User: What is the target, and what binder are we starting from?

Target sequence: MSFVYCIRSLIYYILQKLNMEYAEINHLGLEKTDTKIAFQFKKLVEVHMNKKQRVSEYADMLNISRISLNEAVKKQFNITAVHLLKQRLLSEIKDYLIYSNLTIAEIAYKLNFSDPSHLMRFFKAATGQTAGNFRSQYI

Starting binder: SKKSEKRRKRILRYQLSELKELREEVSEKYKNMLKNLKEKKIDSSLAKRVFGAIFKFLDNVMKAIREQLQ

Co-folded model of the target and the binder:
Amino acid sequence: MSFVYCIRSLIYYILQKLNMEYAEINHLGLEKTDTKIAFQFKKLVEVHMNKKQRVSEYADMLNISRISLNEAVKKQFNITAVHLLKQRLLSEIKDYLIYSNLTIAEIAYKLNFSDPSHLMRFFKAATGQTAGNFRSQYI
Amino acid sequence: SKKSEKRRKRILRYQLSELKELREEVSEKYKNMLKNLKEKKIDSSLAKRVFGAIFKFLDNVMKAIREQLQ
């Protein structure tokens, strides 16, 4: 787990508490259920992203529809659940590329990509460059 | 060694880039929250204090990393 990711998680936790304080004190239009769902999703992604890469799997775990999950996440974080999941997966790939000596194939295995080519296409689509090129910039 | 120092600086530059992105993200959340509180005529002093502390913390961490890159 990278240093910056830990800082990001702490800040999000603080901001969650701030939002709840304002909702509780002032009866704001932020629905507690939607806020709770959005943060539960983020927590489940943290635990399960190495095995579960589809939003529908997380919606099932939360006993809600995929549409409801996306609405809650978009309301809280201003991006779709799919986008948030992809961002977290991309962040994890980058951490392996920078902080480890794992090959692309090994990273793909650890994150449950079907094969190394799948990870390479994902990374290129998300960043505009290959995983190898990204890693080489930090050697 | 020269190799080890090069790798250390690579990691520090990566961390700095990530912190800059995080600070921009937090800044956008701050602006949105202030706008929402203003529309609802709700006091924003708590939000200002909390976000202020977060910005100060992030700026201090980034400063420390920049100093290590010298």

Expert: The target is an AraC/XylS-type helix-turn-helix domain protein from Chryseobacterium pennae, and your design is a 70-residue minibinder. All structures and outcomes here come from a structural model: they are plausible predictions, unverified by measurement.

User: Where is the site?

Expert: It is mostly helical. The binder's first helix runs from a patch formed by target I98, Y99, F134 and Y138, past V4, R8 and Y12, to Y22. Its second helix lies against target F3, I7, I11, L15 and L18. Each variant is compared with the template, meaning the best design so far, initially your sequence.

User: What does R10K do? Binder R10 rests against target Y138 and I139.

Expert: Predicted binding is essentially unchanged, so the template stays. Lysine keeps Y138 but loses I139, suggesting that another long, positive side chain can serve here.

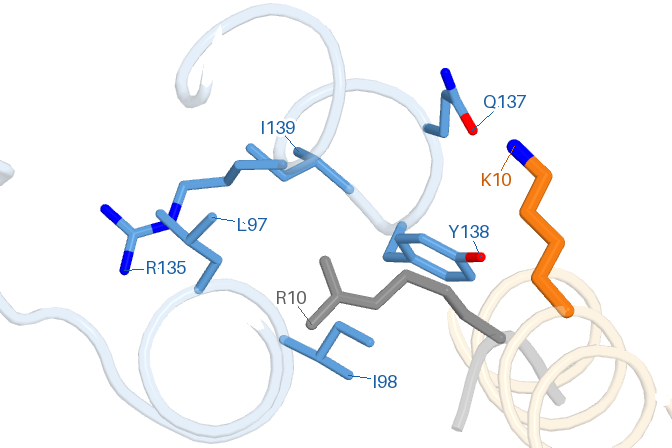
Binder R10K near target Y138 and I139, with the old side chain gray, the new one orange and target residues blue. Here and below, any dashes link polar atoms that lie close in one sampled model; the text follows the consensus of the predictions, so the two can differ.

User: And L22W, where the binder's leucine meets target R8 and I11?

Expert: The modelled interface deteriorates, and leucine is retained. Tryptophan additionally reaches target I7 and Y12, while binder E25 stops leaning on Y12. The large ring may crowd its neighbours, so touching more of the target need not mean fitting better.

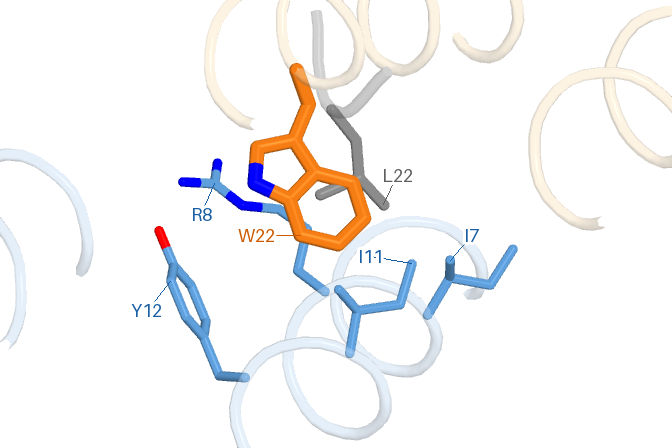
Binder L22W with target I7, R8, I11 and Y12.

User: What about Q15E+K29I? Binder Q15 touches target V4 and hydrogen-bonds to Y99, while binder K29 lies against target Y12.

Expert: This variant comes out far ahead in the prediction and becomes the template. E15 preserves the glutamine's contacts, and I29 extends from target Y12 to L15 and F77. A branched hydrocarbon plausibly suits that greasy patch better than a charged lysine, although the paired substitutions cannot be credited separately.

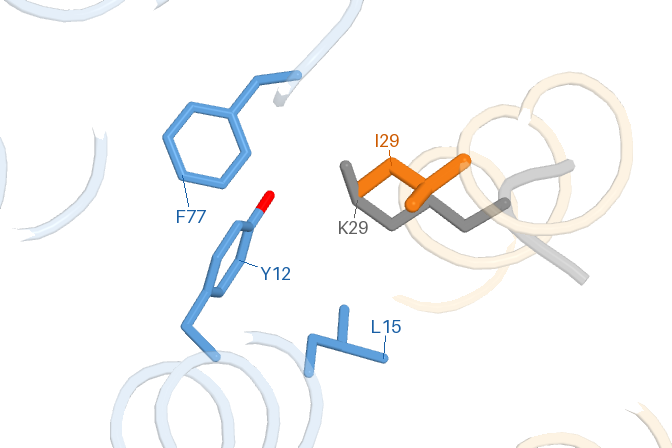
Binder K29I with target Y12, L15 and F77.

User: How does E15K+F51H fare? Binder E15 contacts target V4 and Y99, and F51, in the second helix, covers target L15 and L18.

Expert: The prediction hardly moves, and neither substitution is kept. K15 still touches V4 and hydrogen-bonds to Y99, while H51 retains only L15. Length and hydrogen bonding seem to matter more than charge at binder position 15.

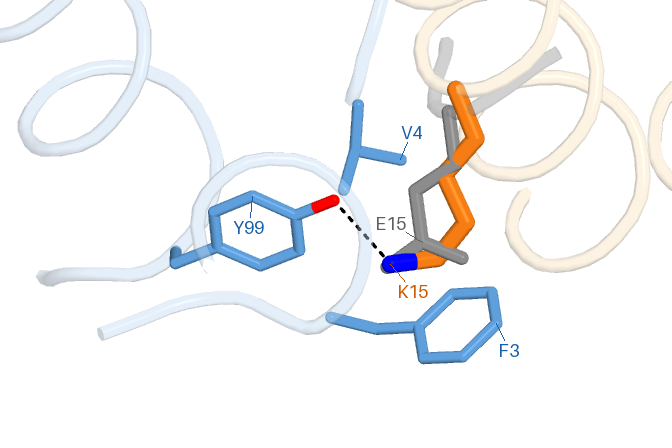
Binder E15K with target F3, V4 and Y99.

User: Consider R10K+Y14L+E25K+F57P. Binder R10 contacts target Y138 and I139; Y14 nestles among K94, I98, Y99, F134 and Y138 and hydrogen-bonds to D95. Binder E25 engages target R8 and Y12, and F57 touches I7.

Expert: The combination is predicted to impair binding severely and is dropped. The model cannot place this binder reliably, so its contacts are unknown. Removing the tyrosine ring, putting lysine near target R8 and introducing a helix-breaking proline could all contribute.

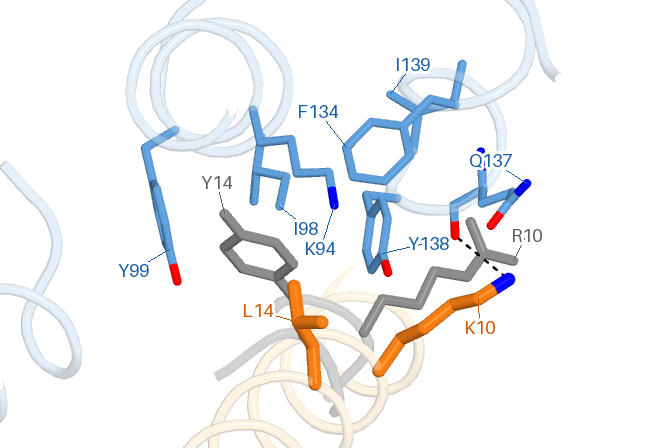
Binder Y14L and R10K with target K94, I98, Y99, F134, Y138 and I139.

User: What happens with R7L+R10Y+M33E+I42F? Binder R7 hydrogen-bonds to the backbone of target I98 and Y138, and R10 to that of I139. Binder M33 meets target L18 and Y22, while I42, in the loop, meets Y22 and N26.

Expert: It falls far behind in the prediction, leaving the template as it is. L7 and Y10 touch target Y138 without those hydrogen bonds, E33 only grazes N19, and F42 keeps just N26. The likely cost is a weaker grip at both ends of the site, including around target Y22.

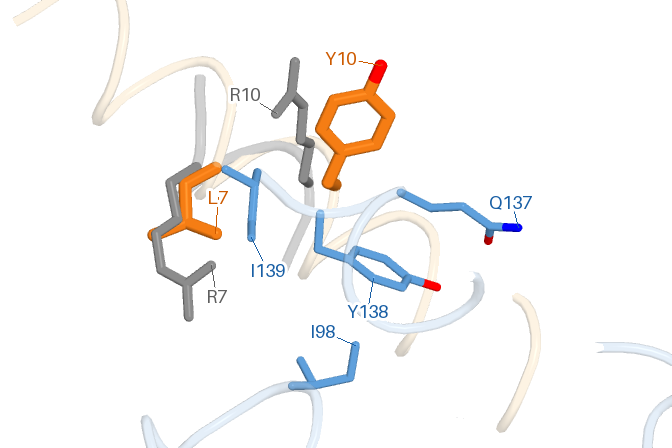
Binder R10Y and R7L with target I98, Q137, Y138 and I139.

User: And E25A+E28D+M33K+N36D? Binder E25 forms a salt bridge with target R8 and hydrogen-bonds to Y12, and M33 touches L18 and Y22. Binder E28 and N36 have no lasting partners.

Expert: The modelled interface improves, making this the new template. K33 hydrogen-bonds to target N19 while lying against Y22, and D28 forms a backbone hydrogen bond with N78. A25 only brushes Y12, but binder E18 now pairs with target R8, perhaps compensating. D36 sits near the similarly charged target E31, so not every substitution necessarily helps.

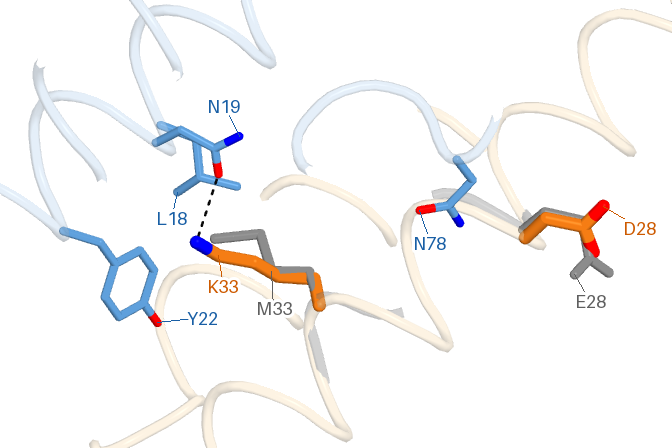
Binder M33K and E28D with target L18, N19, Y22 and N78.

User: What does D28Y+I29L do? Binder D28 has that bond to target N78, and I29 contacts Y12, L15, F77 and N78.

Expert: It is expected to reduce affinity and is not adopted. Y28 lies against target F77 and N78, while L29 gains Q76 but loses L15 and N78. Leucine's different branching may fit the patch less well, though the tyrosine could also be responsible.

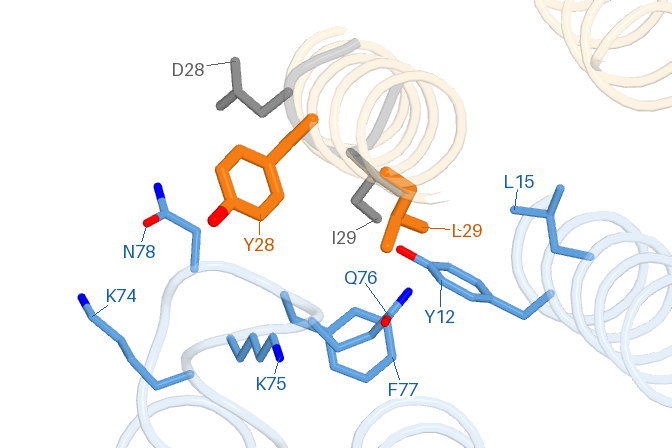
Binder I29L and D28Y with target Y12, L15, Q76, F77 and N78.

User: How about L19M+D36F+L37N+D43T? Binder L19 touches target V4 and I7, and D36 is near E31. Binder L37 rests on target Y22, with which D43 makes a backbone hydrogen bond.

Expert: The modelled interface deteriorates sharply, so the template stands. M19 keeps the leucine's partners, F36 hardly reaches target E31, and N37 adds a hydrogen bond to Y22, but T43 loses steady contact. Disturbing the binder's nonpolar packing and loop around target Y22 is one possible explanation.

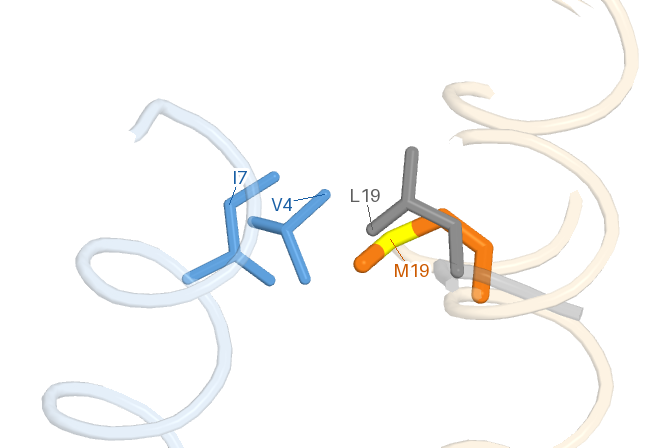
Binder L19M with target V4 and I7.

User: What of E15G+I29L? Binder E15 lies against target F3 and V4 and hydrogen-bonds to Y99, while I29 touches Y12, L15, F77 and N78.

Expert: This pair comes out behind in the prediction and is set aside. G15 loses the bond to target Y99 and scarcely touches F3 and V4; glycine also tends to destabilize helices. L29 again misses target L15 and N78, consistent with a preference for isoleucine, though leucine's own effect is not isolated.

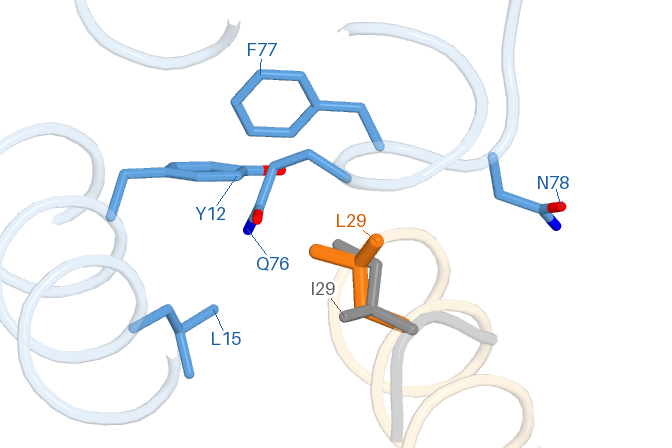
Binder I29L with target Y12, L15, F77 and N78.

User: And R10K+Y14A? Binder R10 contacts target Y138 and I139, while Y14 sits among K94, D95, I98, Y99, F134 and Y138.

Expert: A large drop in affinity is expected, and the template is unchanged. Neither new residue holds a steady contact, and binder E15 loses its bond to target Y99. Since R10K alone is neutral in the starting design, the missing tyrosine is the likelier cause: its ring appears to anchor this end.

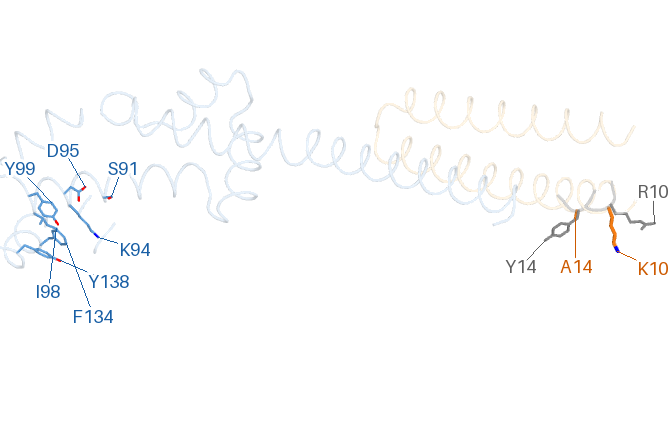
Binder Y14A and R10K with target K94, D95, I98, Y99, F134 and Y138.

User: What happens with Y14Q+A47W? Binder Y14 occupies that same patch, and A47 touches target Y22 and makes a backbone hydrogen bond with it.

Expert: These substitutions are predicted to impair binding, and neither is carried forward. Q14 only skims target K94, F134 and Y138. W47 spreads across target L18, N19 and Y22 but lacks the backbone bond. Glutamine probably cannot replace a broad aromatic face, although tryptophan's share is unclear.

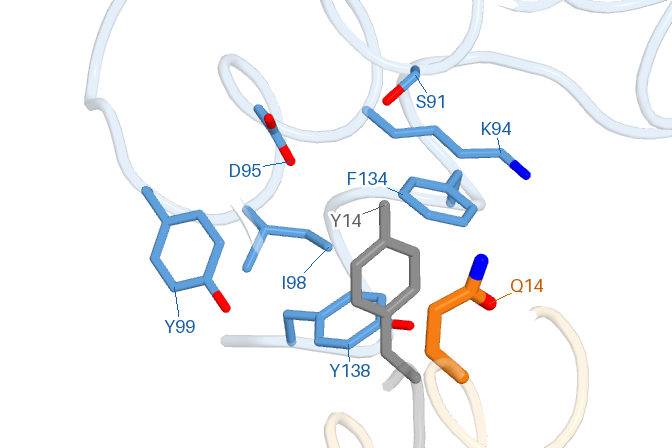
Binder Y14Q with target K94, D95, I98, Y99, F134 and Y138.

User: Consider R7Q+D36Q+I42F+D43F. Binder R7 bonds to the backbone of target I98, and D36 is near E31. In the binder's loop, I42 touches target Y22 and N26, and D43 hydrogen-bonds with Y22.

Expert: The prediction puts this variant well behind the template, which stays. Q7 has no steady partner, Q36 grazes target K75, and F42 just brushes I25. F43 meets target L18 and Y22 without the backbone bond. The bulky rings may reseat the loop, but the lost arginine could matter too.

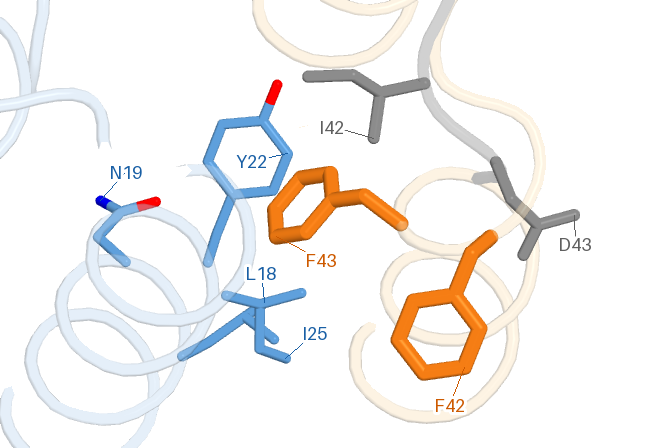
Binder I42F and D43F with target L18, N19, Y22 and I25, with the old binder overlaid on the new pose.

User: What does D36N+K40N do? Binder D36 is close to target E31, with which binder K40 forms a salt bridge.

Expert: The modelled interface deteriorates, so both original residues remain. Neither asparagine keeps a steady contact. Losing the salt bridge apparently outweighs any relief from separating like charges.

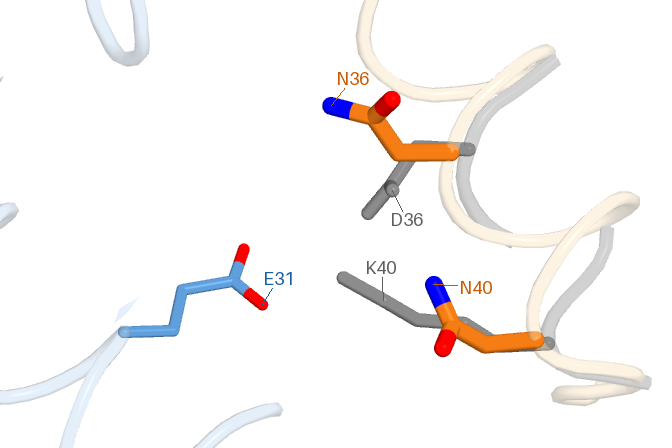
Binder K40N and D36N with target E31.

User: And K6E, at a binder position with no lasting target contact?

Expert: Predicted affinity stays about level, and the template keeps its lysine. Glutamate finds no partner either, which probably explains why reversing the charge matters little. Binder D28 loses its backbone bond to target N78 without evident cost.

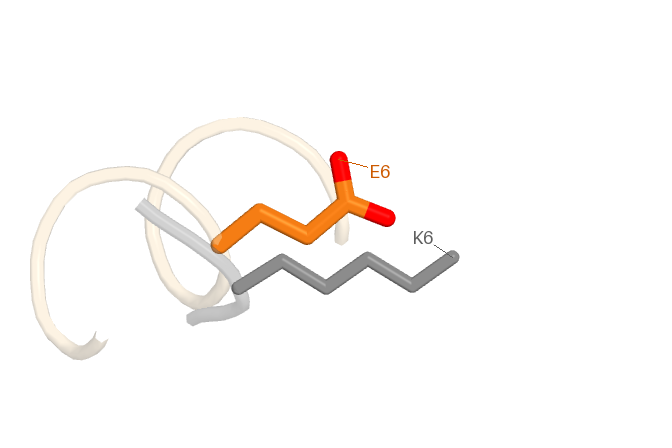
Binder K6E, with no target residue close enough to be drawn.

User: How does D28Q fare? In the template, binder D28 still has its backbone hydrogen bond with target N78.

Expert: It is expected to reduce affinity, so aspartate stays. Q28 touches and hydrogen-bonds to target N78, but binder N32 loses that residue, and distant polar contacts with target K94 and I139 disappear. The longer side chain may shift the helix, though the local contacts do not explain the result.

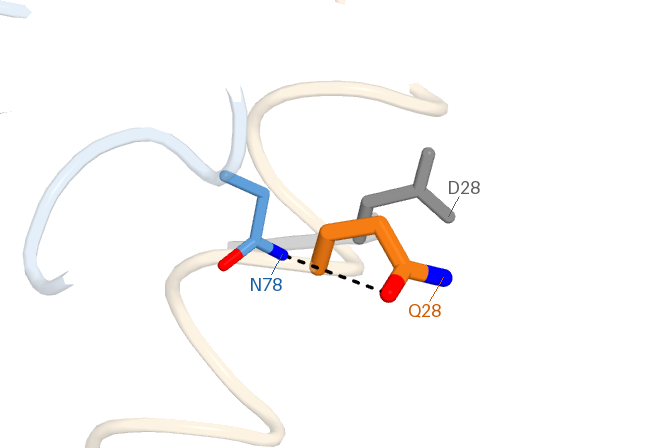
Binder D28Q with target N78.

User: What about I11F, where the binder's isoleucine touches target Y99?

Expert: It is predicted to improve binding and becomes the template. Phenylalanine covers both target I98 and Y99, probably because its broad ring suits this nonpolar surface. Binder R13 now meets target Y138 and binder E21 pairs with K94, although binder R7 and R10 lose their bonds to the backbone of target I98 and I139.

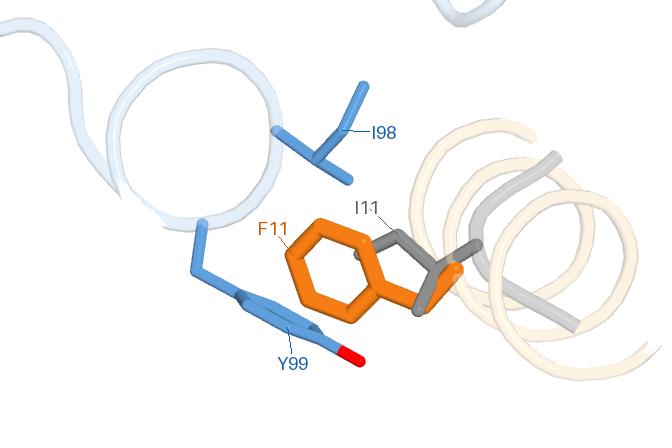
Binder I11F with target I98 and Y99.

User: Which design is best overall?

Expert: The one carrying I11F+Q15E+E25A+E28D+K29I+M33K+N36D. It comes out far ahead of the start in the prediction, with a confidently modelled interface.

Final binder: SKKSEKRRKRFLRYELSELKELREAVSDIYKNKLKDLKEKKIDSSLAKRVFGAIFKFLDNVMKAIREQLQ

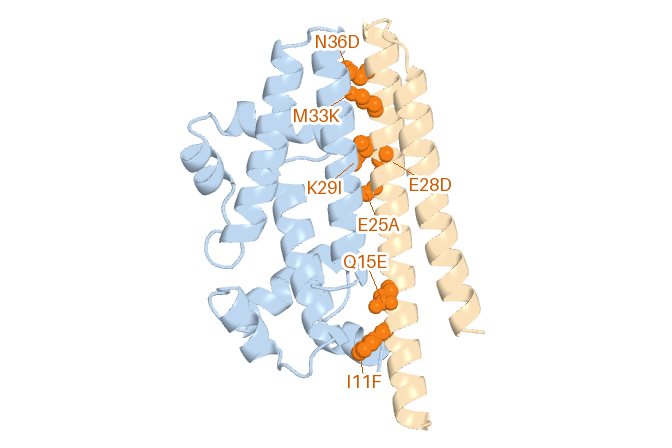
The whole final complex, with the target pale blue, the binder pale orange and side chains that differ from the start as orange spheres.

User: So what does this target want from a binder?

Expert: The predictions favor aromatic rings at binder positions 11 and 14: phenylalanine over target I98 and Y99, and tyrosine reaching F134 and Y138 while hydrogen-bonding to D95. Nearby, binder position 10 suits a long positive side chain, and position 15 a long polar one that reaches target Y99.

Along the middle, they favor leucine at binder position 22, aspartate at 28, and isoleucine at 29 against target Y12, L15 and F77. The best design also has binder K33 bonding to target N19 and K40 pairing with E31. Binder L37, I42, D43 and A47 surround target Y22, and a nonpolar second helix covers the stretch from target F3 to L18, though none of these is tested alone.

The predictions argue against shrinking binder Y14, adding bulk at 22, lengthening 28, giving up the K40 salt bridge, or placing large rings in the loop. Helical glycine and proline are also best avoided, with the caveat that, like many substitutions here, they appear only in combinations.